The target is peptidase C15, pyroglutamyl peptidase I, from Cyanophyceae.

Target sequence: MSIKLLLTSFQTWLPHQVSNSSDDLLEIIESKHDLFDGLFVLRKLPVNTQIASDRVIETIKVIQPQGIICCGMAESRELLTIESQAICGDSCMVTPVNLNSILDKLFYTKISHDAGKFVCEGLYYQILNYLENQNLNIPCIFVHVPLLNYHNREKIEQDFITIISCMQSNCVDLIATKNPQKIEPI

Starting minibinder sequence: QTAKEALDEVDSEEAEPFMNDAQDLYKRRRAGEVDAAEVEREFRQIAEKHPEMADFLPAVARELGLSADELYSDENFDAVQRELWRLIGPDY

The two are predicted to dock like this:
């Protein structure tokens, strides 16, 4: 039996956007659902930190996933990026997932340490904070998805599928120490 | 101080409500629900409502070559909103 993974995407925000690349990627993954057992997809979250985090947390309570991959769009980036941390004021939440162990299997992905100044950082922080406060040892990462085009789509899909596979495997070696250290903002 | 530097001093919890208010005004202007004078008045009210952005908006004006009054004008509204989007919201 595959473990339960919760995947999330955002809806469009700006008038010029036809679609959100995070949601475009999840649509592709859903079309390939025969390759993945145990995926739960919460698509097109509102671009509002409180509303989005409330819906993700409610879903966590209902399905009790063993892993979480939140996805957002990155117009400013060329590669798939996995976020290491989220900052709120003087507080920093760091994913317990060993991102380097995942990165070793990827070809079109980098680790990022700056999730931006908008809803992606807000959501990531709220989910990581919720998991810590509830003492839930659930691997959770945030993935920024660049705009998809003819040249990068297949490479990004392949790396994202690998990320899913890493998260579906027994994730003990993906989790850092049980007592995660909060990293002060740089 | 650049707009980027001013933005670095602001948390996402502070920037998001400002962007929500600005986006709402933009949508209402595009829908014809506000006129040129109303846009200027409402954008000034949004700036006043979000004092945490007080260093950011003047920096945006300087980078666009706009005076403080021109920043809030209907004439420049679309250009200013696009710059706000480019600075705050390219990644989410």
């Amino acid at each position: 039996m595959s473990i339960k993974l919760l995947l999330t995407s955002f809806q469009t925000w700006l008038p010029h956007q036809v679609s959100n690349s995070s949601d475009d990627l999840l649509e592709i993954i859903e079309s390939k659902h025969d390759l993945f057992d145990g995926l739960f997809v919460l698509r097109k979250l509102p671009v509002n930190t409180q509303i989005a985090s409330d819906r993700v947390i409610e879903t966590i309570k209902v399905i009790q996933p063993q892993g979480i991959i939140c996805c957002g769009m990155a117009e400013s980036r060329e590669l798939l990026t996995i976020e290491s941390q989220a900052i709120c004021g003087d507080s920093c939440m760091v994913t317990p997932v060993n991102l380097n162990s995942i990165l070793d299997k990827l070809f079109y992905t980098k680790i990022s340490h700056d999730a931006g100044k908008f809803v992606c950082e807000g959501l990531y922080y709220q989910i990581l904070n919720y998991l810590e406060n509830q003492n839930l040892n659930i691997p959770c990462i945030f993935v920024h998805v660049p705009l998809l085009n003819y040249h990068n789509r297949e490479k990004i899909e392949q790396d994202f599928i690998t990320i899913i596979s890493c998260m579906q495997s027994n994730c003990v070696d993906l989790i850092a120490t049980k007592n995660p250290q909060k990293i002060e903002p740089i | 101080q650049t707009a980027k530097e001013a933005l670095d001093e602001v948390d996402s919890e502070e920037a998001e409500p400002f962007m929500n208010d600005a986006q709402d005004l933009y949508k209402r202007r595009r829908a014809g629900e506000v006129d040129a004078a109303e846009v200027e008045r409402e954008f000034r009210q949004i700036a006043e409502k979000h004092p945490e952005m007080a260093d950011f908006l003047p920096a945006v004006a300087r980078e666009l070559g706009l005076s403080a009054d021109e920043l809030y004008s209907d004439e420049n509204f679309d250009a200013v909103q696009r710059e706000l989007w480019r600075l705050i919201g390219p990644d989410y």

Every structure and effect on binding here is a computed prediction, presumably a reasonable guess, but never a measurement.

## Mutant 1: E13→F

E13→F is likely beneficial for binding, relative to the starting design. In the binder's helix 2, both side chains rest against target C88, but a phenylalanine ring presumably suits that cysteine better than a carboxylate does. Elsewhere, binder S12 gains a hydrogen bond to target E121, and binder Y92 meets target F118. This mutant becomes the running best.

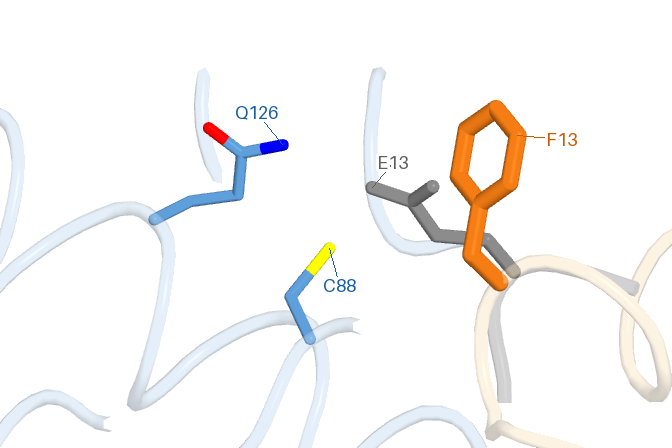
E13→F beside target C88 and Q126, with the old side chain gray, the new one orange and target residues blue. Each close-up shows one of several predicted models, with close polar atoms joined by dashes; the text counts only contacts that most of the models share.

## Mutant 2: I88→L

Probably, I88→L leaves the binder holding the target less tightly. The isoleucine, in helix 6, lies against target F118, while leucine reaches both F118 and W13. The contacts do not explain the loss, but they show that touching more of the target need not help. I88 stays.

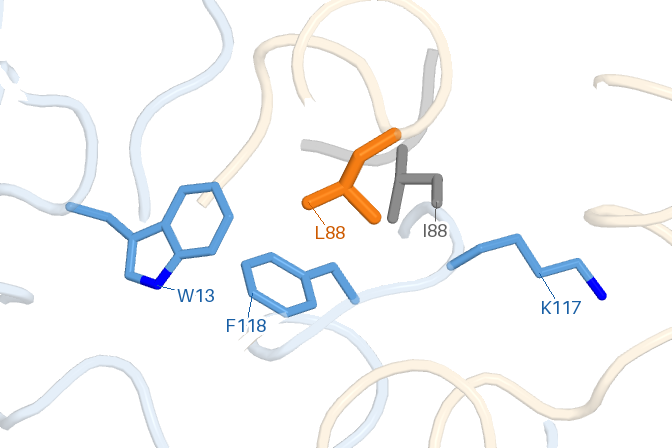
I88→L with target W13, K117 and F118.

## Mutant 3: Q23→F

The Q23→F mutant, built from the running best, is predicted to bind neither more strongly nor more weakly. The glutamine in helix 2 only grazes the target loop at W13, L14 and P15. Phenylalanine settles against W13 and P15, but added nonpolar contact alone seems to buy little here. The substitution is not kept.

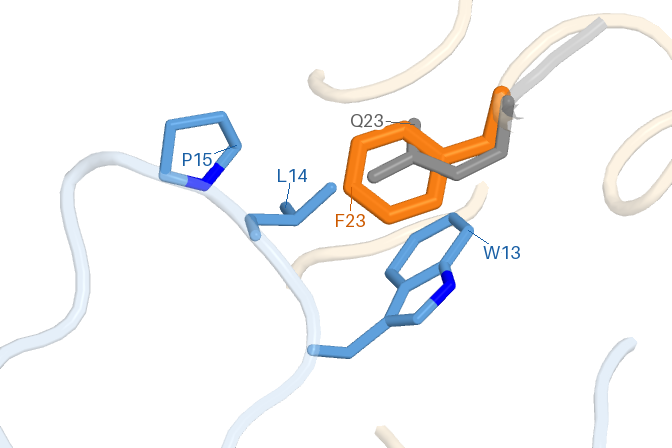
Q23→F beside target W13, L14 and P15.

## Mutant 4: A15→E and G89→M

Carrying A15→E and G89→M, the binder is probably much weaker than the running best. In helix 2, E15 forms a salt bridge with target K117, which alanine hardly reached. In the binder's C-terminal loop, G89 brushed target W13 and F118, whereas methionine finds no stable partner. Binder Y92 gains contacts with target T12 and L14, but both it and binder E16 lose target V119. Neither substitution can be blamed alone, and both are dropped.

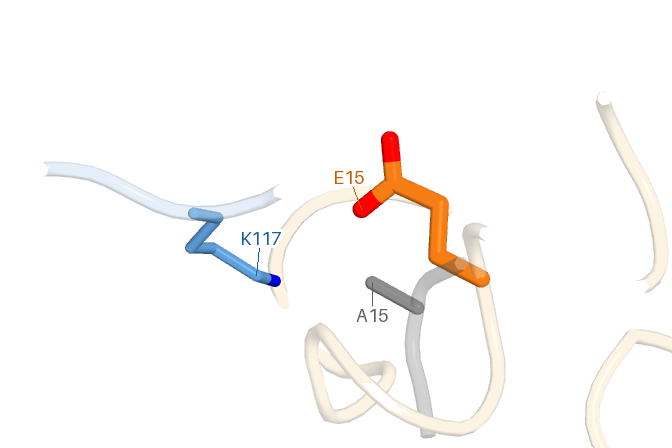
A15→E beside target K117.

## Mutant 5: E16→Y

Relative to the running best, E16→Y is likely very detrimental to binding. This helix 2 glutamate hydrogen-bonds to both the backbone and side chain of target T49 and lies against F118 and V119. With tyrosine, the binder cannot be placed reliably, so there are no new contacts to read. The bulky ring presumably cannot reproduce the carboxylate's hold on T49. E16 stays.

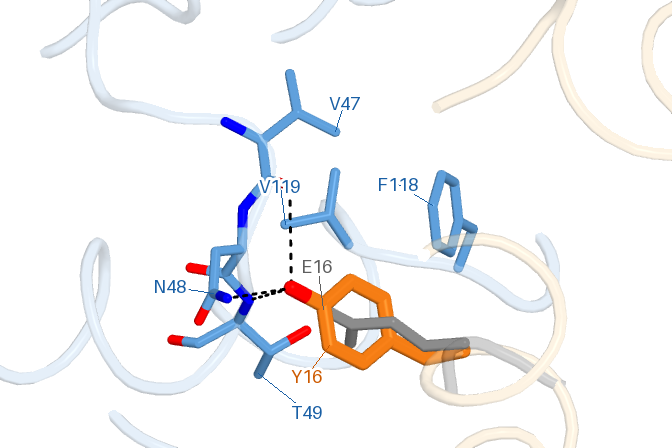
E16→Y among target V47, N48, T49, F118 and V119.

## Mutant 6: Q23→R

Q23→R probably leaves binding about as tight as before. Where glutamine skimmed the target loop, arginine leans on target W13 and hydrogen-bonds to its backbone. Binder N20 adds hydrogen bonds to target W13 and V47, while binder Y92 gains one to target N20 and loses touch with V119. The cost of ordering and desolvating a long, charged side chain may offset the gains. The running best is unchanged.

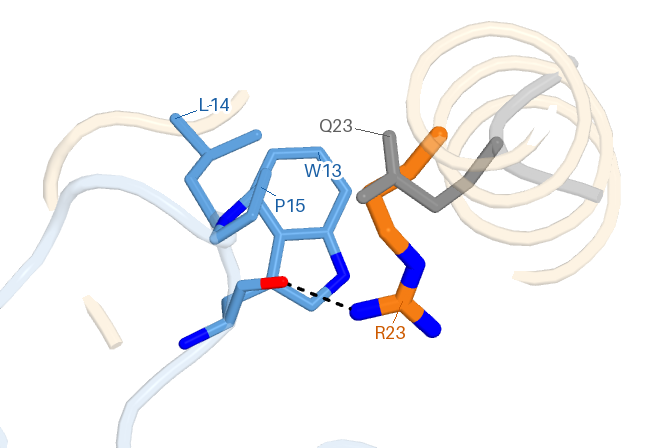
Q23→R with target W13, L14 and P15.

## Mutant 7: L7→D

Built from the running best, the L7→D mutant is predicted to be by far the weaker binder. The leucine in helix 1 rests on target K117, plausibly along the lysine's hydrocarbon stem. Aspartate might look like a natural partner for lysine, yet no dependable binding arrangement emerges. Lost nonpolar packing or a disturbed helix could be responsible. L7 is retained.

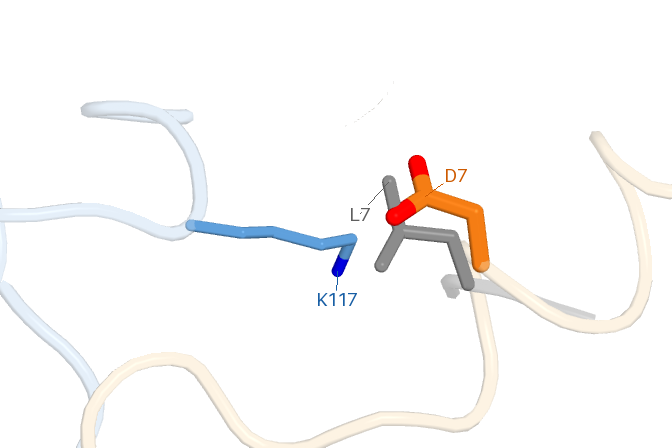
L7→D next to target K117.

## Mutant 8: Q23→H

With Q23→H, the binder is probably stronger than the running best. Histidine replaces glutamine's glancing contact with a hydrogen bond to the backbone of target W13 and packing against W13 and L14. Phenylalanine offered a ring without that bond, and arginine the bond on a flexible chain, so a compact ring that does both may be what counts.

Elsewhere, binder Y92 trades a hydrogen bond to target W13 for one to target N20 and leaves V119, and binder D8 loses its bond to target K117. This mutant becomes the running best.

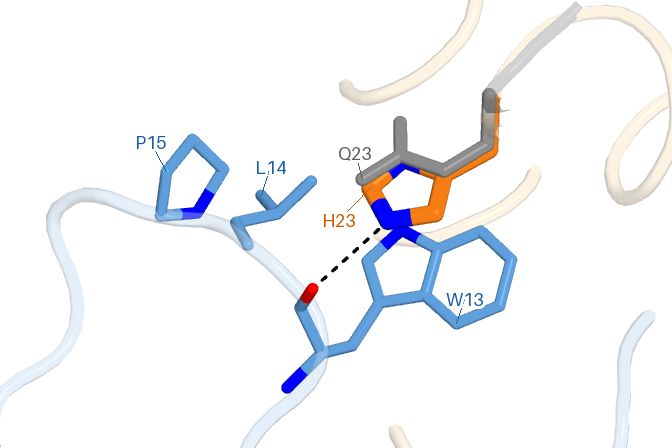
Q23→H alongside target W13, L14 and P15.

## Mutant 9: G89→A and D91→N

Together, G89→A and D91→N are likely highly beneficial for binding, relative to the running best. Both sit in the binder's C-terminal loop. Alanine nestles against target W13 and F118, where glycine only brushed F118, and binder I88 gives up its own F118 contact. Asparagine keeps aspartate's contact with target A74 and adds H144, but loses the hydrogen bonds to E75 and S76 and the salt bridge with R77.

The methyl group may fill a small gap and stiffen the loop, or the neutral amide may be easier to bury, but neither substitution is tested alone. Both are carried forward.

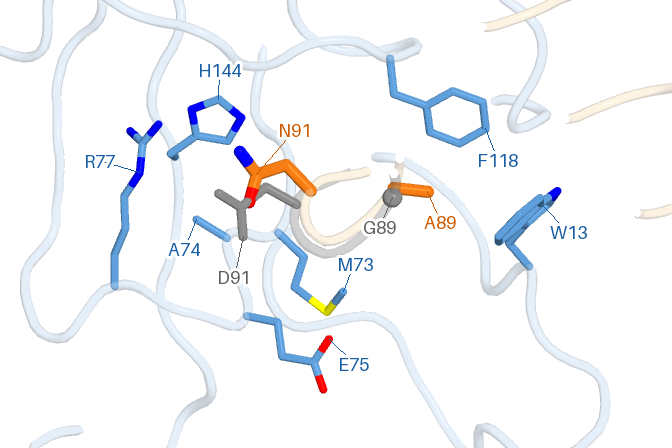
G89→A and D91→N with target W13, M73, A74, E75, R77, F118 and H144.

## Mutant 10: Y92→W

Probably, Y92→W leaves the binder holding on far less tightly. The C-terminal tyrosine sits among target W13, Q17, V47, M73 and F118, hydrogen-bonding to Q17 and, through its backbone, to target N20 and M73. Tryptophan keeps all of this and adds target L14, so the contacts give no clear explanation. The larger ring may fit only with strain. Y92 stays.

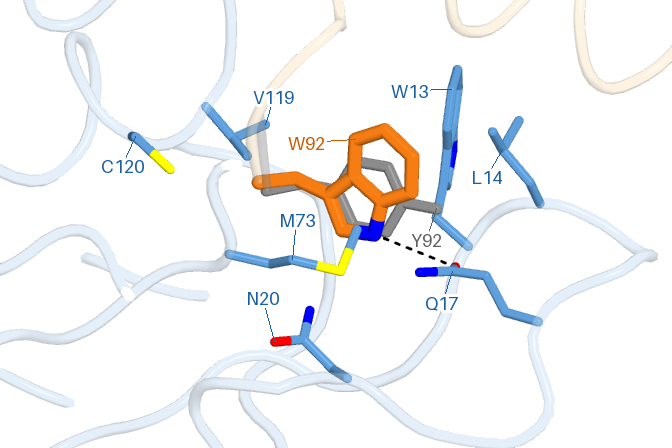
Y92→W among target W13, L14, Q17, N20 and M73.

## Mutant 11: W85→F and Y92→W

The mutant combining W85→F and Y92→W is modelled as a much weaker binder than the running best. In helix 6, phenylalanine covers target W13 and L14, as tryptophan did. Binder W92 now lacks the hydrogen bond to target Q17, while binder H23 gains one to target W13. Y92→W alone already fares badly and could account for the drop, leaving the effect of W85→F unknown. Neither is kept.

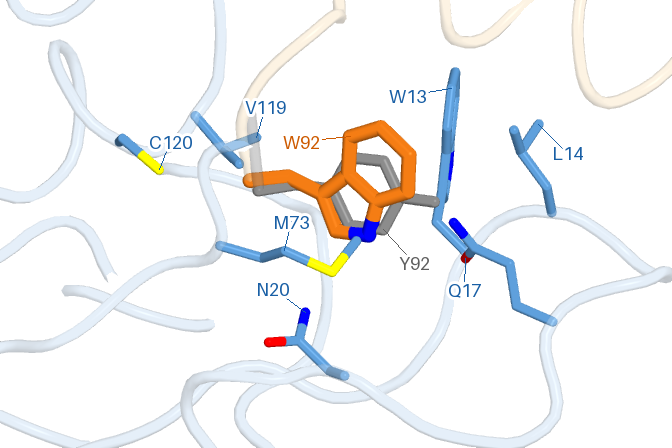
Y92→W in the double mutant, with target W13, L14, Q17, N20 and M73.

## Mutant 12: A15→F

Carrying A15→F, the binder is probably far weaker than the running best. Like alanine, the ring scarcely reaches target K117. Nearby, binder D11 and S12 lose their packing against target G89 and E121, respectively. Binder A89 also leaves target W13, although binder W85 and I88 gain contacts. The extra bulk seems to shift the interface without finding a partner of its own. A15 remains.

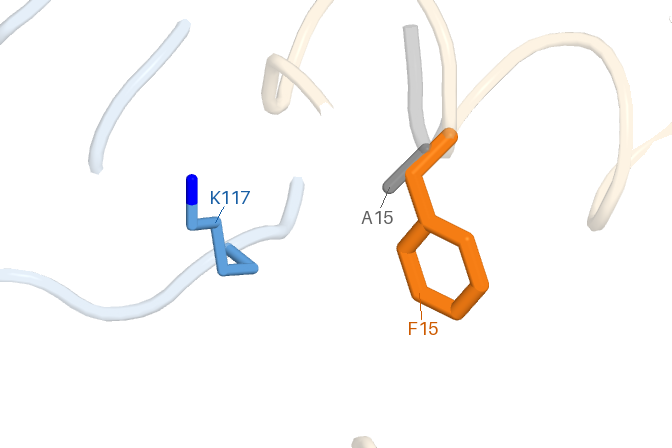
A15→F beside target K117.

## Mutant 13: Y92→L

Y92→L is likely detrimental to binding, compared with the running best. Leucine preserves the backbone hydrogen bonds to target N20 and M73 and still touches W13 and V47. It loses tyrosine's packing against target Q17, M73 and F118, along with the Q17 hydrogen bond, and binder W85 and A89 come off target W13. Taken with the tryptophan mutants, this suggests a pocket matched to tyrosine's size and polarity. Y92 is kept.

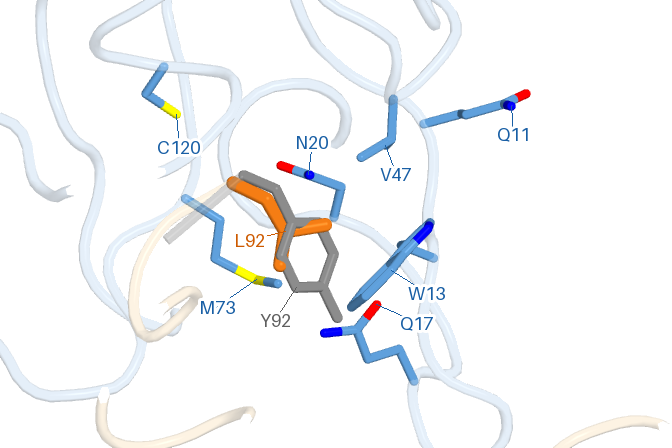
Y92→L among target W13, Q17, N20, V47 and M73.

## Mutant 14: E16→N

E16→N probably leaves the binder attached much less tightly. Asparagine hydrogen-bonds to the backbone of target V47 and T49 and still meets F118, but loses glutamate's bond to the T49 side chain and its packing against T49 and V119. Binder D11, N91 and Y92 also shed contacts. Polarity alone appears insufficient without glutamate's reach or charge, and the substitution is discarded.

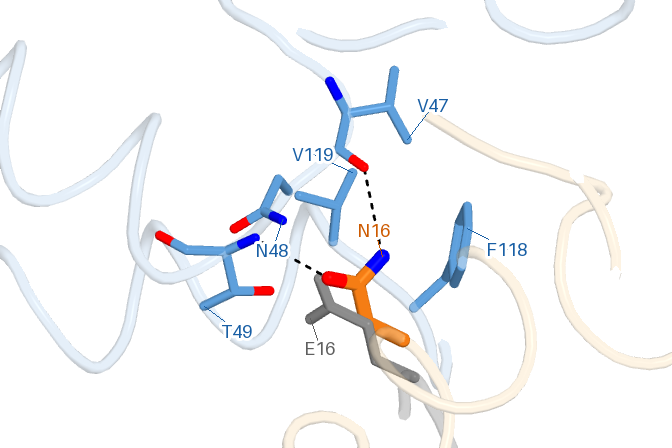
E16→N with target V47, N48, T49, F118 and V119.

## Mutant 15: E16→F

Made from the running best, the E16→F mutant is expected to be much the weaker binder. Phenylalanine's side chain cannot form glutamate's hydrogen bonds to target T49, and, as with tyrosine, the binder's placement becomes uncertain. The nonpolar target residues F118 and V119 nearby apparently do not make this a site for a ring. E16 stays.

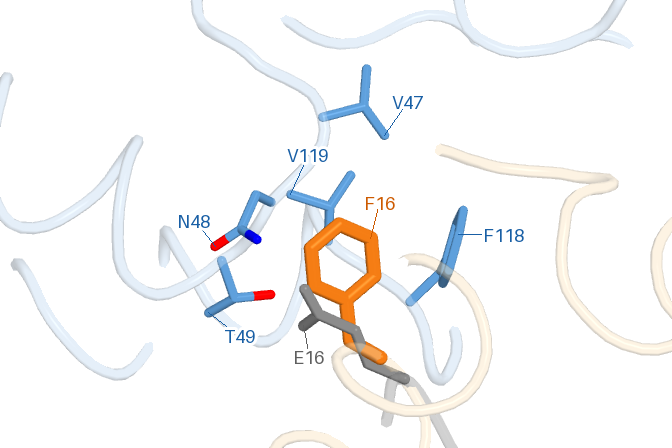
E16→F beside target V47, N48, T49, F118 and V119.

## What the target wants from a binder

The best design overall is mutant 9, which carries E13→F, Q23→H, G89→A and D91→N and is predicted to bind far better than the start.

Final sequence: QTAKEALDEVDSFEAEPFMNDAHDLYKRRRAGEVDAAEVEREFRQIAEKHPEMADFLPAVARELGLSADELYSDENFDAVQRELWRLIAPNY

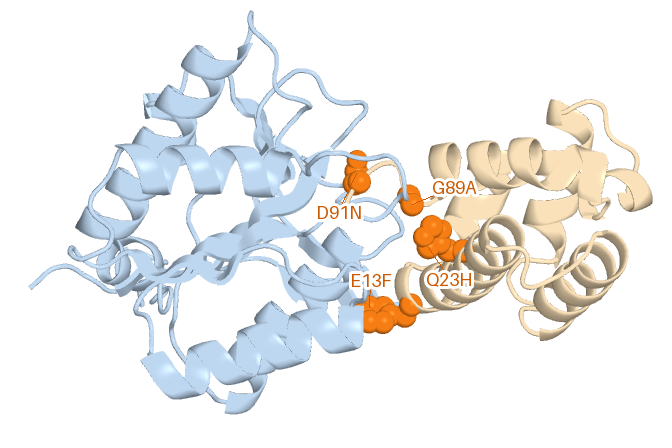
The whole final complex, with the target pale blue, the binder pale orange and side chains that differ from the start as orange spheres.

The predictions favor keeping three binder anchors: glutamate at 16 to hydrogen-bond with target T49, tyrosine at 92 in the pocket lined by target W13, Q17, V47, M73 and F118, and leucine at 7 against target K117.

Around these, they favor phenylalanine at 13, which in the final complex lies against target C88, G122, Y125 and Q126, and histidine at 23, a compact ring that hydrogen-bonds to the backbone of target W13. Alanine at 89 and asparagine at 91 are favored as a pair. Binder M19 and W85 add nonpolar cover for target W13, though neither is tested alone.

The predictions argue against aromatic rings or a short amide at 16, tryptophan or leucine at 92, aspartate at 7, leucine at 88, a bulky ring at 15, and glutamate at 15 combined with methionine at 89. Extra contacts and salt bridges are poor guides by themselves, and predicted binding seems to depend more on how well each side chain's size and hydrogen bonding match its site.